Engineer: How does a nanobody cover an oily patch of protein surface while also satisfying the charged side chains and backbone groups around it? That is the problem at this site on the addiction module toxin RelE, from Actinomycetota.

The target sequence is: MSRLEAKFTASFGSDLKRMAKRKNRNLVELEKVLELVLENSQKSLNELRQRHRMHTLSGKWAGRKECHVANMGDWLLIWSTDERFAYFERTGTHDELFR

The starting nanobody is: QVQLQESGGGLVQPGGSLRLSCAASGFISDGYALSWVRQAPGEGREWVSDIRVSDGKTFYADSVKGRFTIARDNVKNTLYLLMDSLKSDDTAVYYCAREFSFKGFHSVNLVDHWGQGTQVTVSS

This is the structural model for those sequences.
Amino acid sequence: MSRLEAKFTASFGSDLKRMAKRKNRNLVELEKVLELVLENSQKSLNELRQRHRMHTLSGKWAGRKECHVANMGDWLLIWSTDERFAYFERTGTHDELFR
Amino acid sequence: QVQLQESGGGLVQPGGSLRLSCAASGFISDGYALSWVRQAPGEGREWVSDIRVSDGKTFYADSVKGRFTIARDNVKNTLYLLMDSLKSDDTAVYYCAREFSFKGFHSVNLVDHWGQGTQVTVSS
């Protein structure tokens, strides 16, 4: 497994703008999670599973991963990957992303 | 509330120089970068350069490296783009922008606020 390059969708940008306006949303925590995804090592993926509850989504989200950005608060990150890229697609609360 | 106002665009000959300015207000967070993004006719927006608010580090697209210089005056809260050795393919609307700053990531999709744009035309 090799390090991935980042791509950000327009939806991710809009979601991030909304989340960044909220109190107690630490962008440093998001940056740490983005780095774990991009590192794409056995160690970083295990940390995503164990500390960030990473799992694979199904249904209309099939093939995408989801994790929690921080221990506290309802803040999720949704992405997909191929062999070279991670595509960061959405970020926000469970209700905003899955309603 | 952030506001961004560009100025300094105009018509210039190839090989010439221009200085763009962007007056910024309400902008103080270390989680951001101030950026220049351009859009050529009929094309998408292209990230050109940014300066990270937290430490003042500067970054450039390969297409402008060595020709353009980004600078920020923290007292006036003004962002500059010094453009030297201009070419016809630098012709574009140039936007001042506030971009979410993540280490090593530069993307127009990380921009959360845009200025109105200023036209730069490089023509012989």

Analyst: All the structures and outcomes here are computed predictions, not measurements. Numbering is sequential along each chain, with no antibody scheme. The starting interface comes from the binder's CDR3 loop, which lies across target helices bearing F12, L16, L27 and L34 and reaches a strand around F8. Each mutant is compared with the baseline, the best design so far.

Engineer: What happens with F100Y and L110M together in the binder's CDR3?

Analyst: The predicted effect is strongly negative. In the baseline, F100 rests against target L16, K17, A20 and L27, while L110 meets target F8 and F12. The mutant has no reliable pose, so the added hydroxyl, the more flexible methionine or both could be responsible.

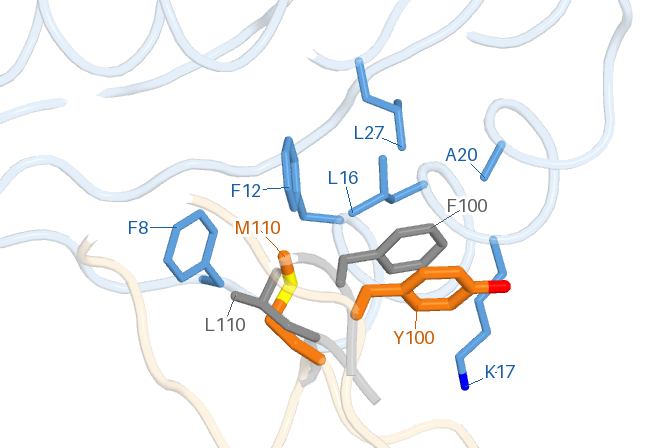
F100Y and L110M near target F8, F12, L16 and L27, with old side chains gray, new ones orange and target residues blue. These views use one predicted model apiece and draw its polar contacts as dashes; the text counts only contacts that most of the models share.

Engineer: And F102Y alone, in the same loop?

Analyst: This mutant is predicted to bind far more weakly. F102 sits among the target's helical L16, L30, E31 and L34, and with tyrosine the binder cannot be placed with confidence. The only addition is a hydroxyl, which this largely nonpolar spot may have no room or partner for.

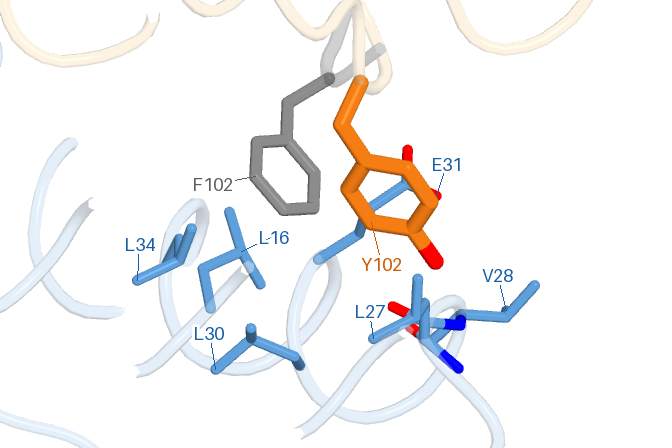
F102Y beside target L16, L30, E31 and L34.

Engineer: What about V53W in CDR2 with G104N in CDR3?

Analyst: The predicted effect is about neutral, and neither mutation is kept. Neither position holds a consistent contact with the target before or after, which probably explains why larger side chains are tolerated.

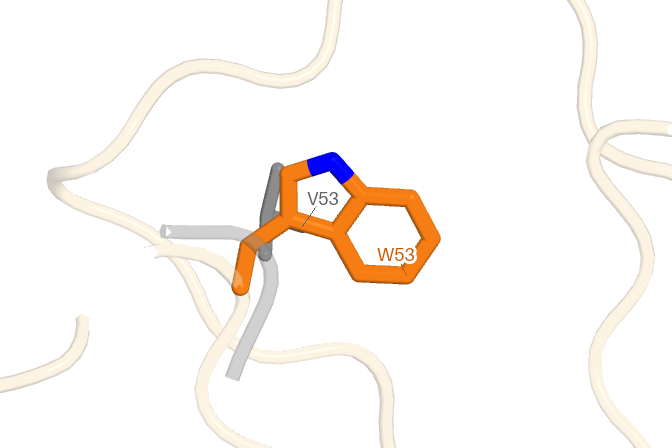
V53W, with no target residue close enough to be drawn.

Engineer: How does S107E in CDR3 fare?

Analyst: It is expected to hurt. Serine only grazes target F8, whereas glutamate lies against it. The added contact doesn't explain the loss, though holding a charge beside a nonpolar ring may cost favorable interactions with water.

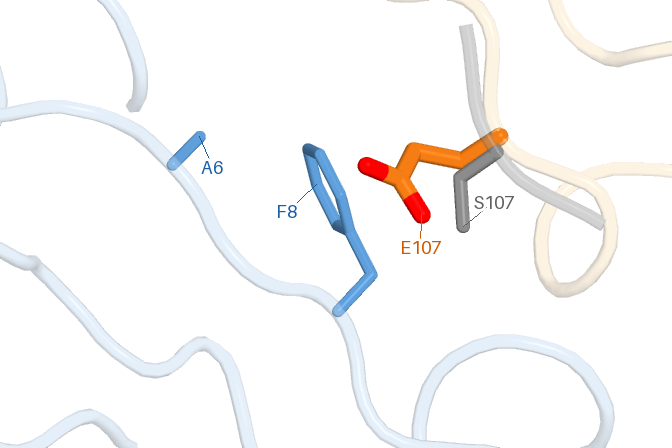
S107E beside target A6 and F8.

Engineer: Suppose CDR3 takes both N109Q and L110Y.

Analyst: The modelled interface deteriorates sharply. N109 hydrogen-bonds to the backbone of target F8 and lies along F8, T9 and A10, while L110 covers target F8 and F12. No dependable pose emerges for the mutant. A longer amide might miss that bond, or tyrosine might crowd the rings, but their effects can't be separated.

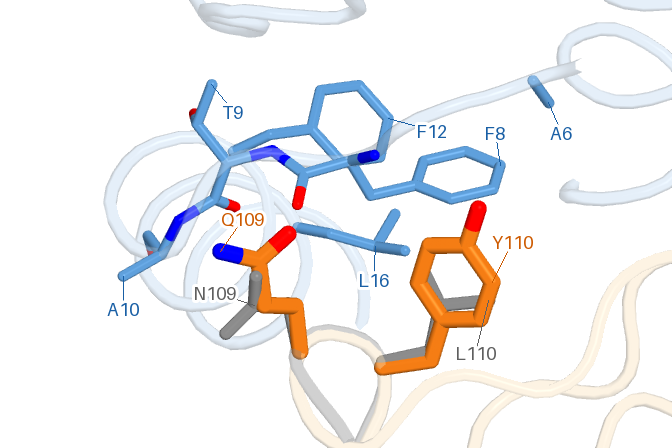
N109Q and L110Y laid onto the baseline pose, near target F8, T9, A10 and F12.

Engineer: What does F102H do?

Analyst: Its predicted effect is strongly negative. Phenylalanine's fit against target L16, L30, E31 and L34 gives way to an uncertain placement. Histidine is also a flat ring, but smaller and more polar, so aromatic character alone seems insufficient here.

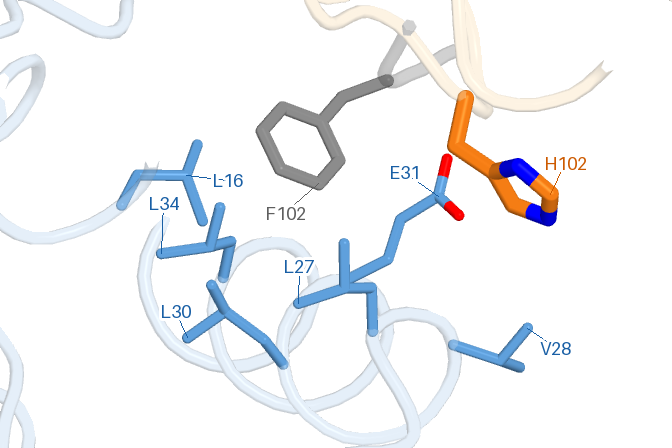
F102H among target L16, L30, E31 and L34.

Engineer: And D112P, toward the end of CDR3?

Analyst: Much weaker binding is predicted. D112 lies against target K17 and hydrogen-bonds to it through the binder's backbone, whereas the mutant has no trustworthy pose. Proline removes a negative charge near that lysine and restricts the backbone, and either could matter.

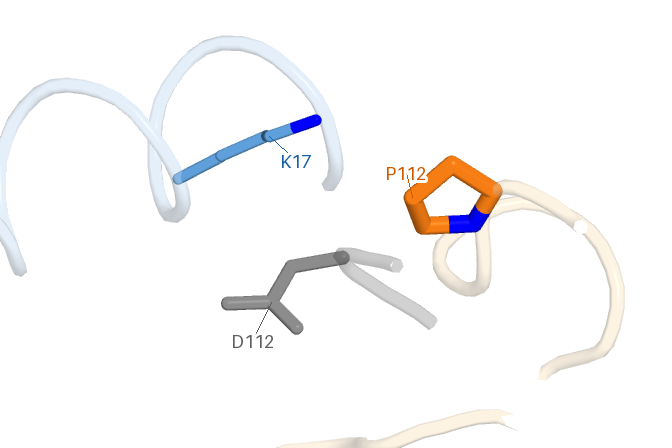
D112P laid onto the baseline pose, beside target K17.

Engineer: What comes of L110W?

Analyst: The modelled interface deteriorates. Tryptophan keeps leucine's contacts with target F8 and F12 and adds L16, and binder F102 picks up target F12. However, binder F100 loses target L16 and L27, and binder N109 loses target T9. The large ring appears to make room at its neighbors' expense.

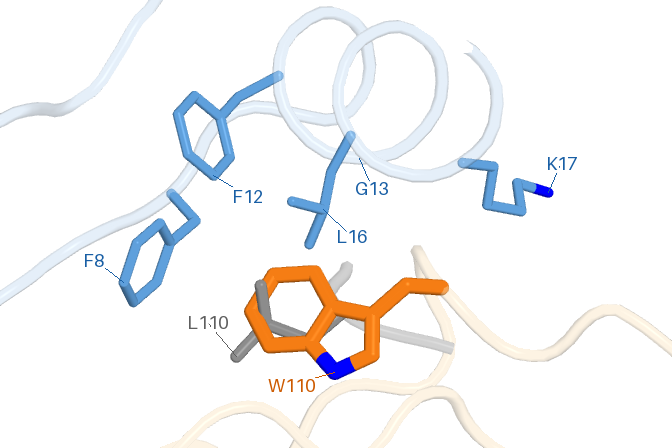
L110W near target F8, F12 and L16.

Engineer: And the same side chain at another position, F100W?

Analyst: Predicted binding is essentially unchanged, so F100 stays. Tryptophan retains target L16 and L27, gives up K17 and A20, and reaches L30, E31 and L34. Meanwhile binder F102 loses target L16 and L30. The rings seem to redistribute the same surface with no net gain.

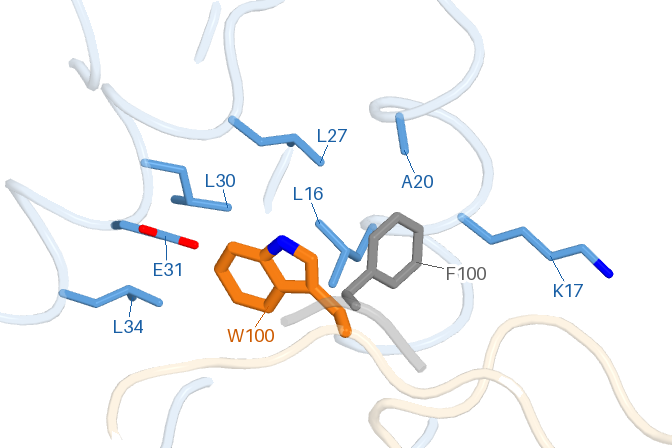
F100W with target L16, K17, A20, L27, L30, E31 and L34.

Engineer: How about S107Y with D112G?

Analyst: That pair is expected to hurt badly. The baseline has S107 brushing target F8 and D112 against target K17, but the mutant's contacts are too uncertain to describe. Added bulk near the strand, a lost charge and a looser backbone are all possible causes.

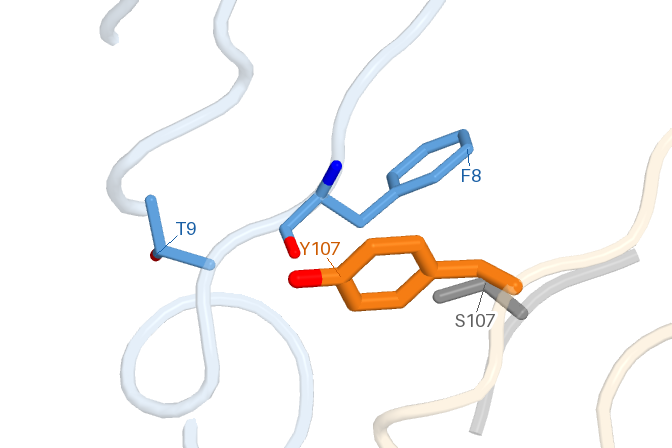
S107Y laid onto the baseline pose, near target F8 and T9.

Engineer: What is the outcome of F100H?

Analyst: The mutant is predicted to bind more weakly. Of phenylalanine's target partners, L16, K17, A20 and L27, histidine keeps only L16. Binder F102 also loses target L30 and L34, suggesting that the side chain at 100 influences how its neighbor sits.

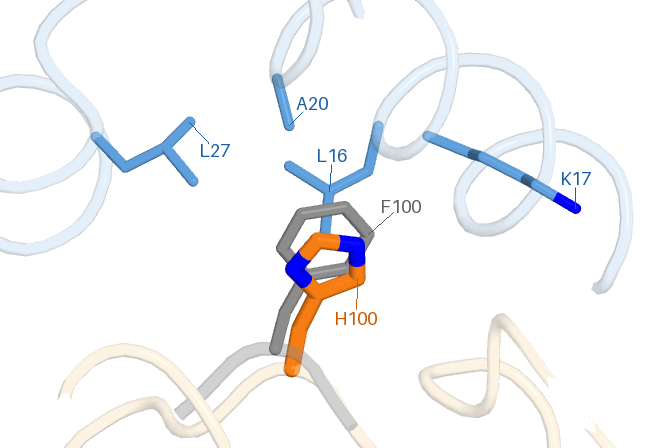
F100H beside target L16, K17, A20 and L27.

Engineer: And F100T combined with L110W?

Analyst: Here the modelled interface deteriorates severely, leaving no credible pose. L110W is unfavorable alone, and threonine probably adds to the damage by being too short to span target L16, A20 and L27 as F100 does.

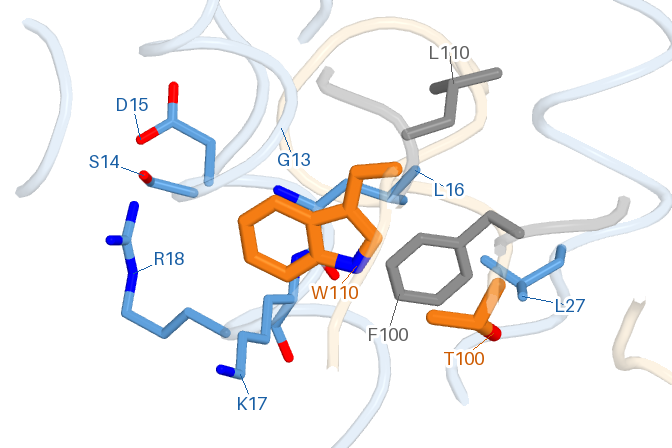
F100T and L110W laid onto the baseline pose, near target G13, L16, K17 and L27.

Engineer: What about G31R, in CDR1?

Analyst: The predicted effect is positive, and this mutant becomes the baseline. Glycine makes no lasting contact with the target. Arginine lies against target L27 and hydrogen-bonds to the backbone of A20. Its hydrocarbon stem and polar tip seem to suit a spot where a leucine lies near an accessible backbone group.

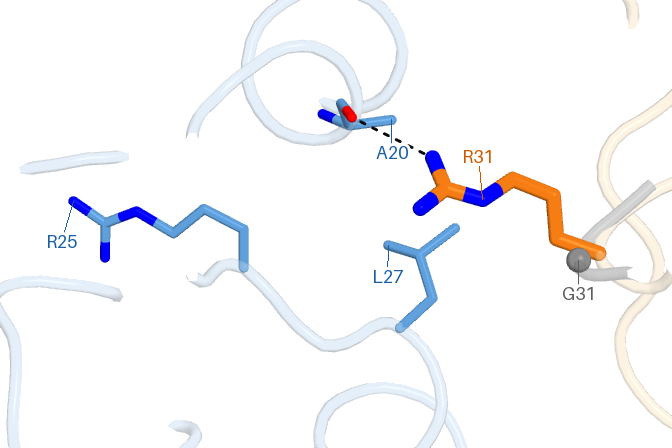
G31R near target A20, R25 and L27.

Engineer: With R31 in place, how does D112W do?

Analyst: It is predicted to bind much more weakly. Aspartate's contact with target K17 is replaced by no clear binding arrangement. Since proline and tryptophan both fare poorly, a small acidic residue may be what suits this position beside the lysine.

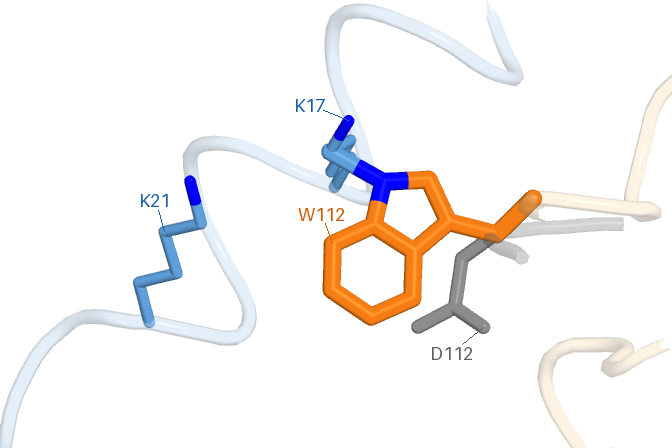
D112W beside target K17 and K21.

Engineer: What if F100H is paired with F102G?

Analyst: The predicted effect is heavily negative, and the pose is unresolved. Together these phenylalanines cover the target's helical surface, including L16, L27, L30 and L34. Histidine at 100 is already unfavorable alone, and deleting the neighboring side chain plausibly removes much of the remaining cover.

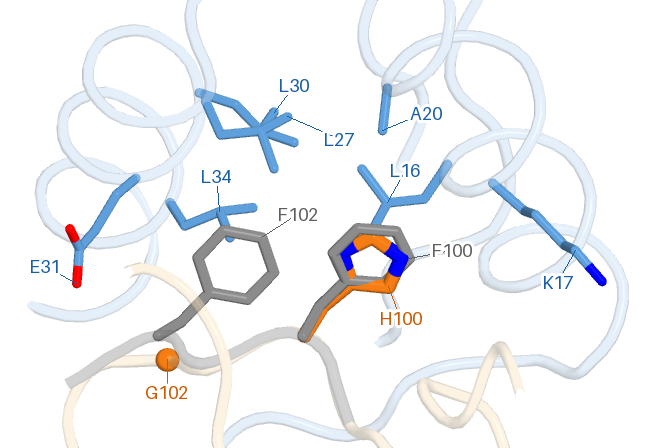
F100H and F102G laid onto the baseline pose, near target L16, L27, L30 and L34.

Engineer: And R31Y in CDR1 with F105I in CDR3?

Analyst: The modelled interface improves, so both mutations enter the baseline. Tyrosine keeps arginine's contact with target L27 but loses the hydrogen bond to A20. Isoleucine meets target A6, F8 and L38, just as phenylalanine does. These contacts don't explain the gain, and this mutant alone can't assign it to either mutation.

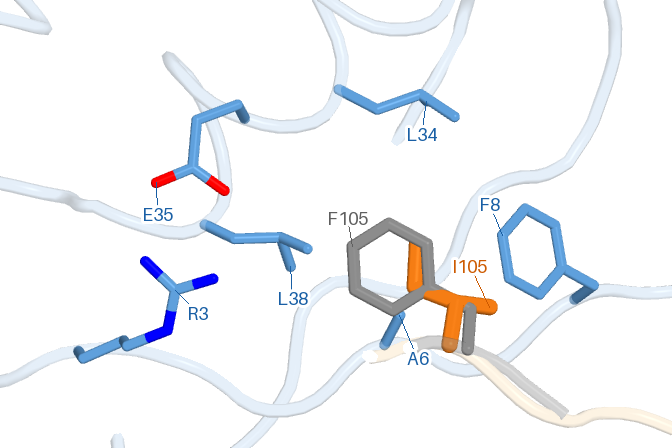
F105I near target A6, F8 and L38.

Engineer: How does F100L behave in that background?

Analyst: It is expected to hurt a great deal. Leucine holds target L27 but loses L16, K17 and A20. Although binder Y31 gains target V28, binder F102 loses target L30, and D112 loses its backbone hydrogen bond to target K17. Being nonpolar is apparently not enough at 100, where a broad ring may support the surrounding loop.

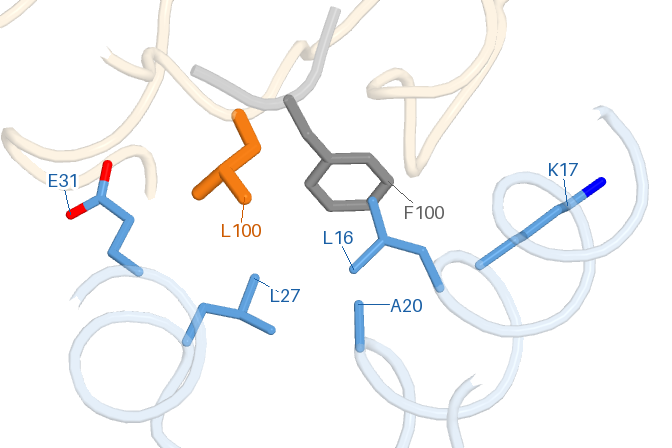
F100L beside target L16, K17, A20 and L27.

Engineer: And F102L?

Analyst: Far weaker binding is predicted. Leucine keeps target L34 and picks up F8, but leaves L16, L30 and E31. Binder K103 gains contact with target E31, evidently without compensating. A branched side chain seems unable to fill the space as phenylalanine does.

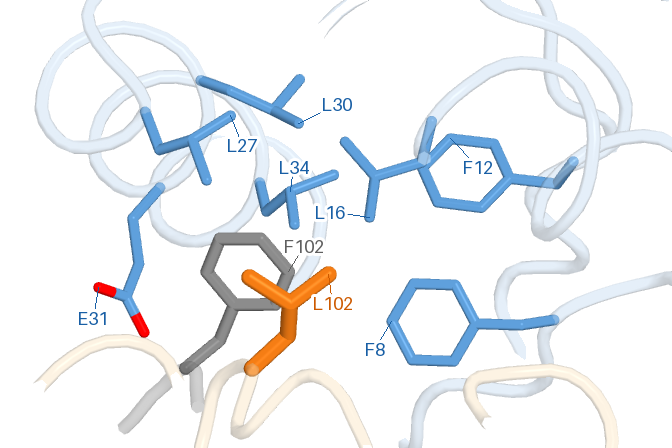
F102L among target F8, L16, L30, E31 and L34.

Engineer: What does Y31R do, with I105 retained?

Analyst: This mutant is predicted to bind more tightly and becomes the baseline. Arginine keeps the contact with target L27 and restores the hydrogen bond to A20's backbone, the likely source of the gain. The result differs from the earlier G31R baseline only by F105I, so that mutation is also expected to help, perhaps through a better fit to the same partners.

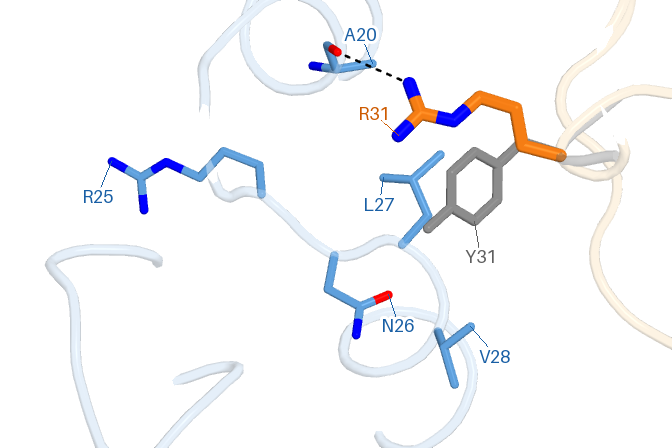
Y31R near target A20, R25, L27 and V28.

Engineer: Which design comes out best overall?

Analyst: The one carrying G31R and F105I. It is predicted to bind far more tightly than the start, and its interface is modelled with confidence.

Its sequence is: QVQLQESGGGLVQPGGSLRLSCAASGFISDRYALSWVRQAPGEGREWVSDIRVSDGKTFYADSVKGRFTIARDNVKNTLYLLMDSLKSDDTAVYYCAREFSFKGIHSVNLVDHWGQGTQVTVSS

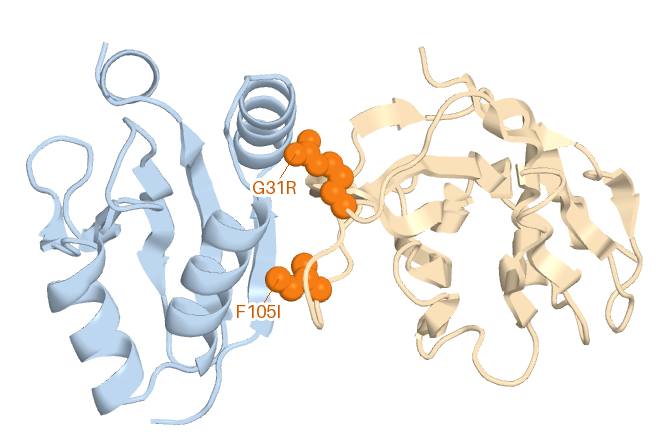
The whole final complex, with the target pale blue, the binder pale orange and the side chains changed by G31R and F105I as orange spheres.

Engineer: So what does this target want from a binder?

Analyst: The predictions favor broad, nonpolar rings over the target's helical leucines. Binder position 102 prefers phenylalanine to tyrosine, histidine or leucine, while 100 accepts phenylalanine or tryptophan. Around target F8, they favor moderately sized aliphatic side chains, with isoleucine at binder 105 and leucine at 110.

Around this core, they favor keeping the hydrogen bonds: binder R31 to the backbone of target A20, binder N109 to the backbone of target F8, and the binder's own backbone at K103 and D112 to target E31 and K17 respectively. Support for particular side chains is thinner at 109, changed only in a pair, and absent at 103, which is never changed.

They disfavor smaller or more polar replacements for the central rings, glutamate at 107, tryptophan at 110, and proline or tryptophan in place of D112. Enlarging 53 and 104 together brings no predicted benefit. An added contact looks most useful when, like that of R31, it leaves the existing ones in place.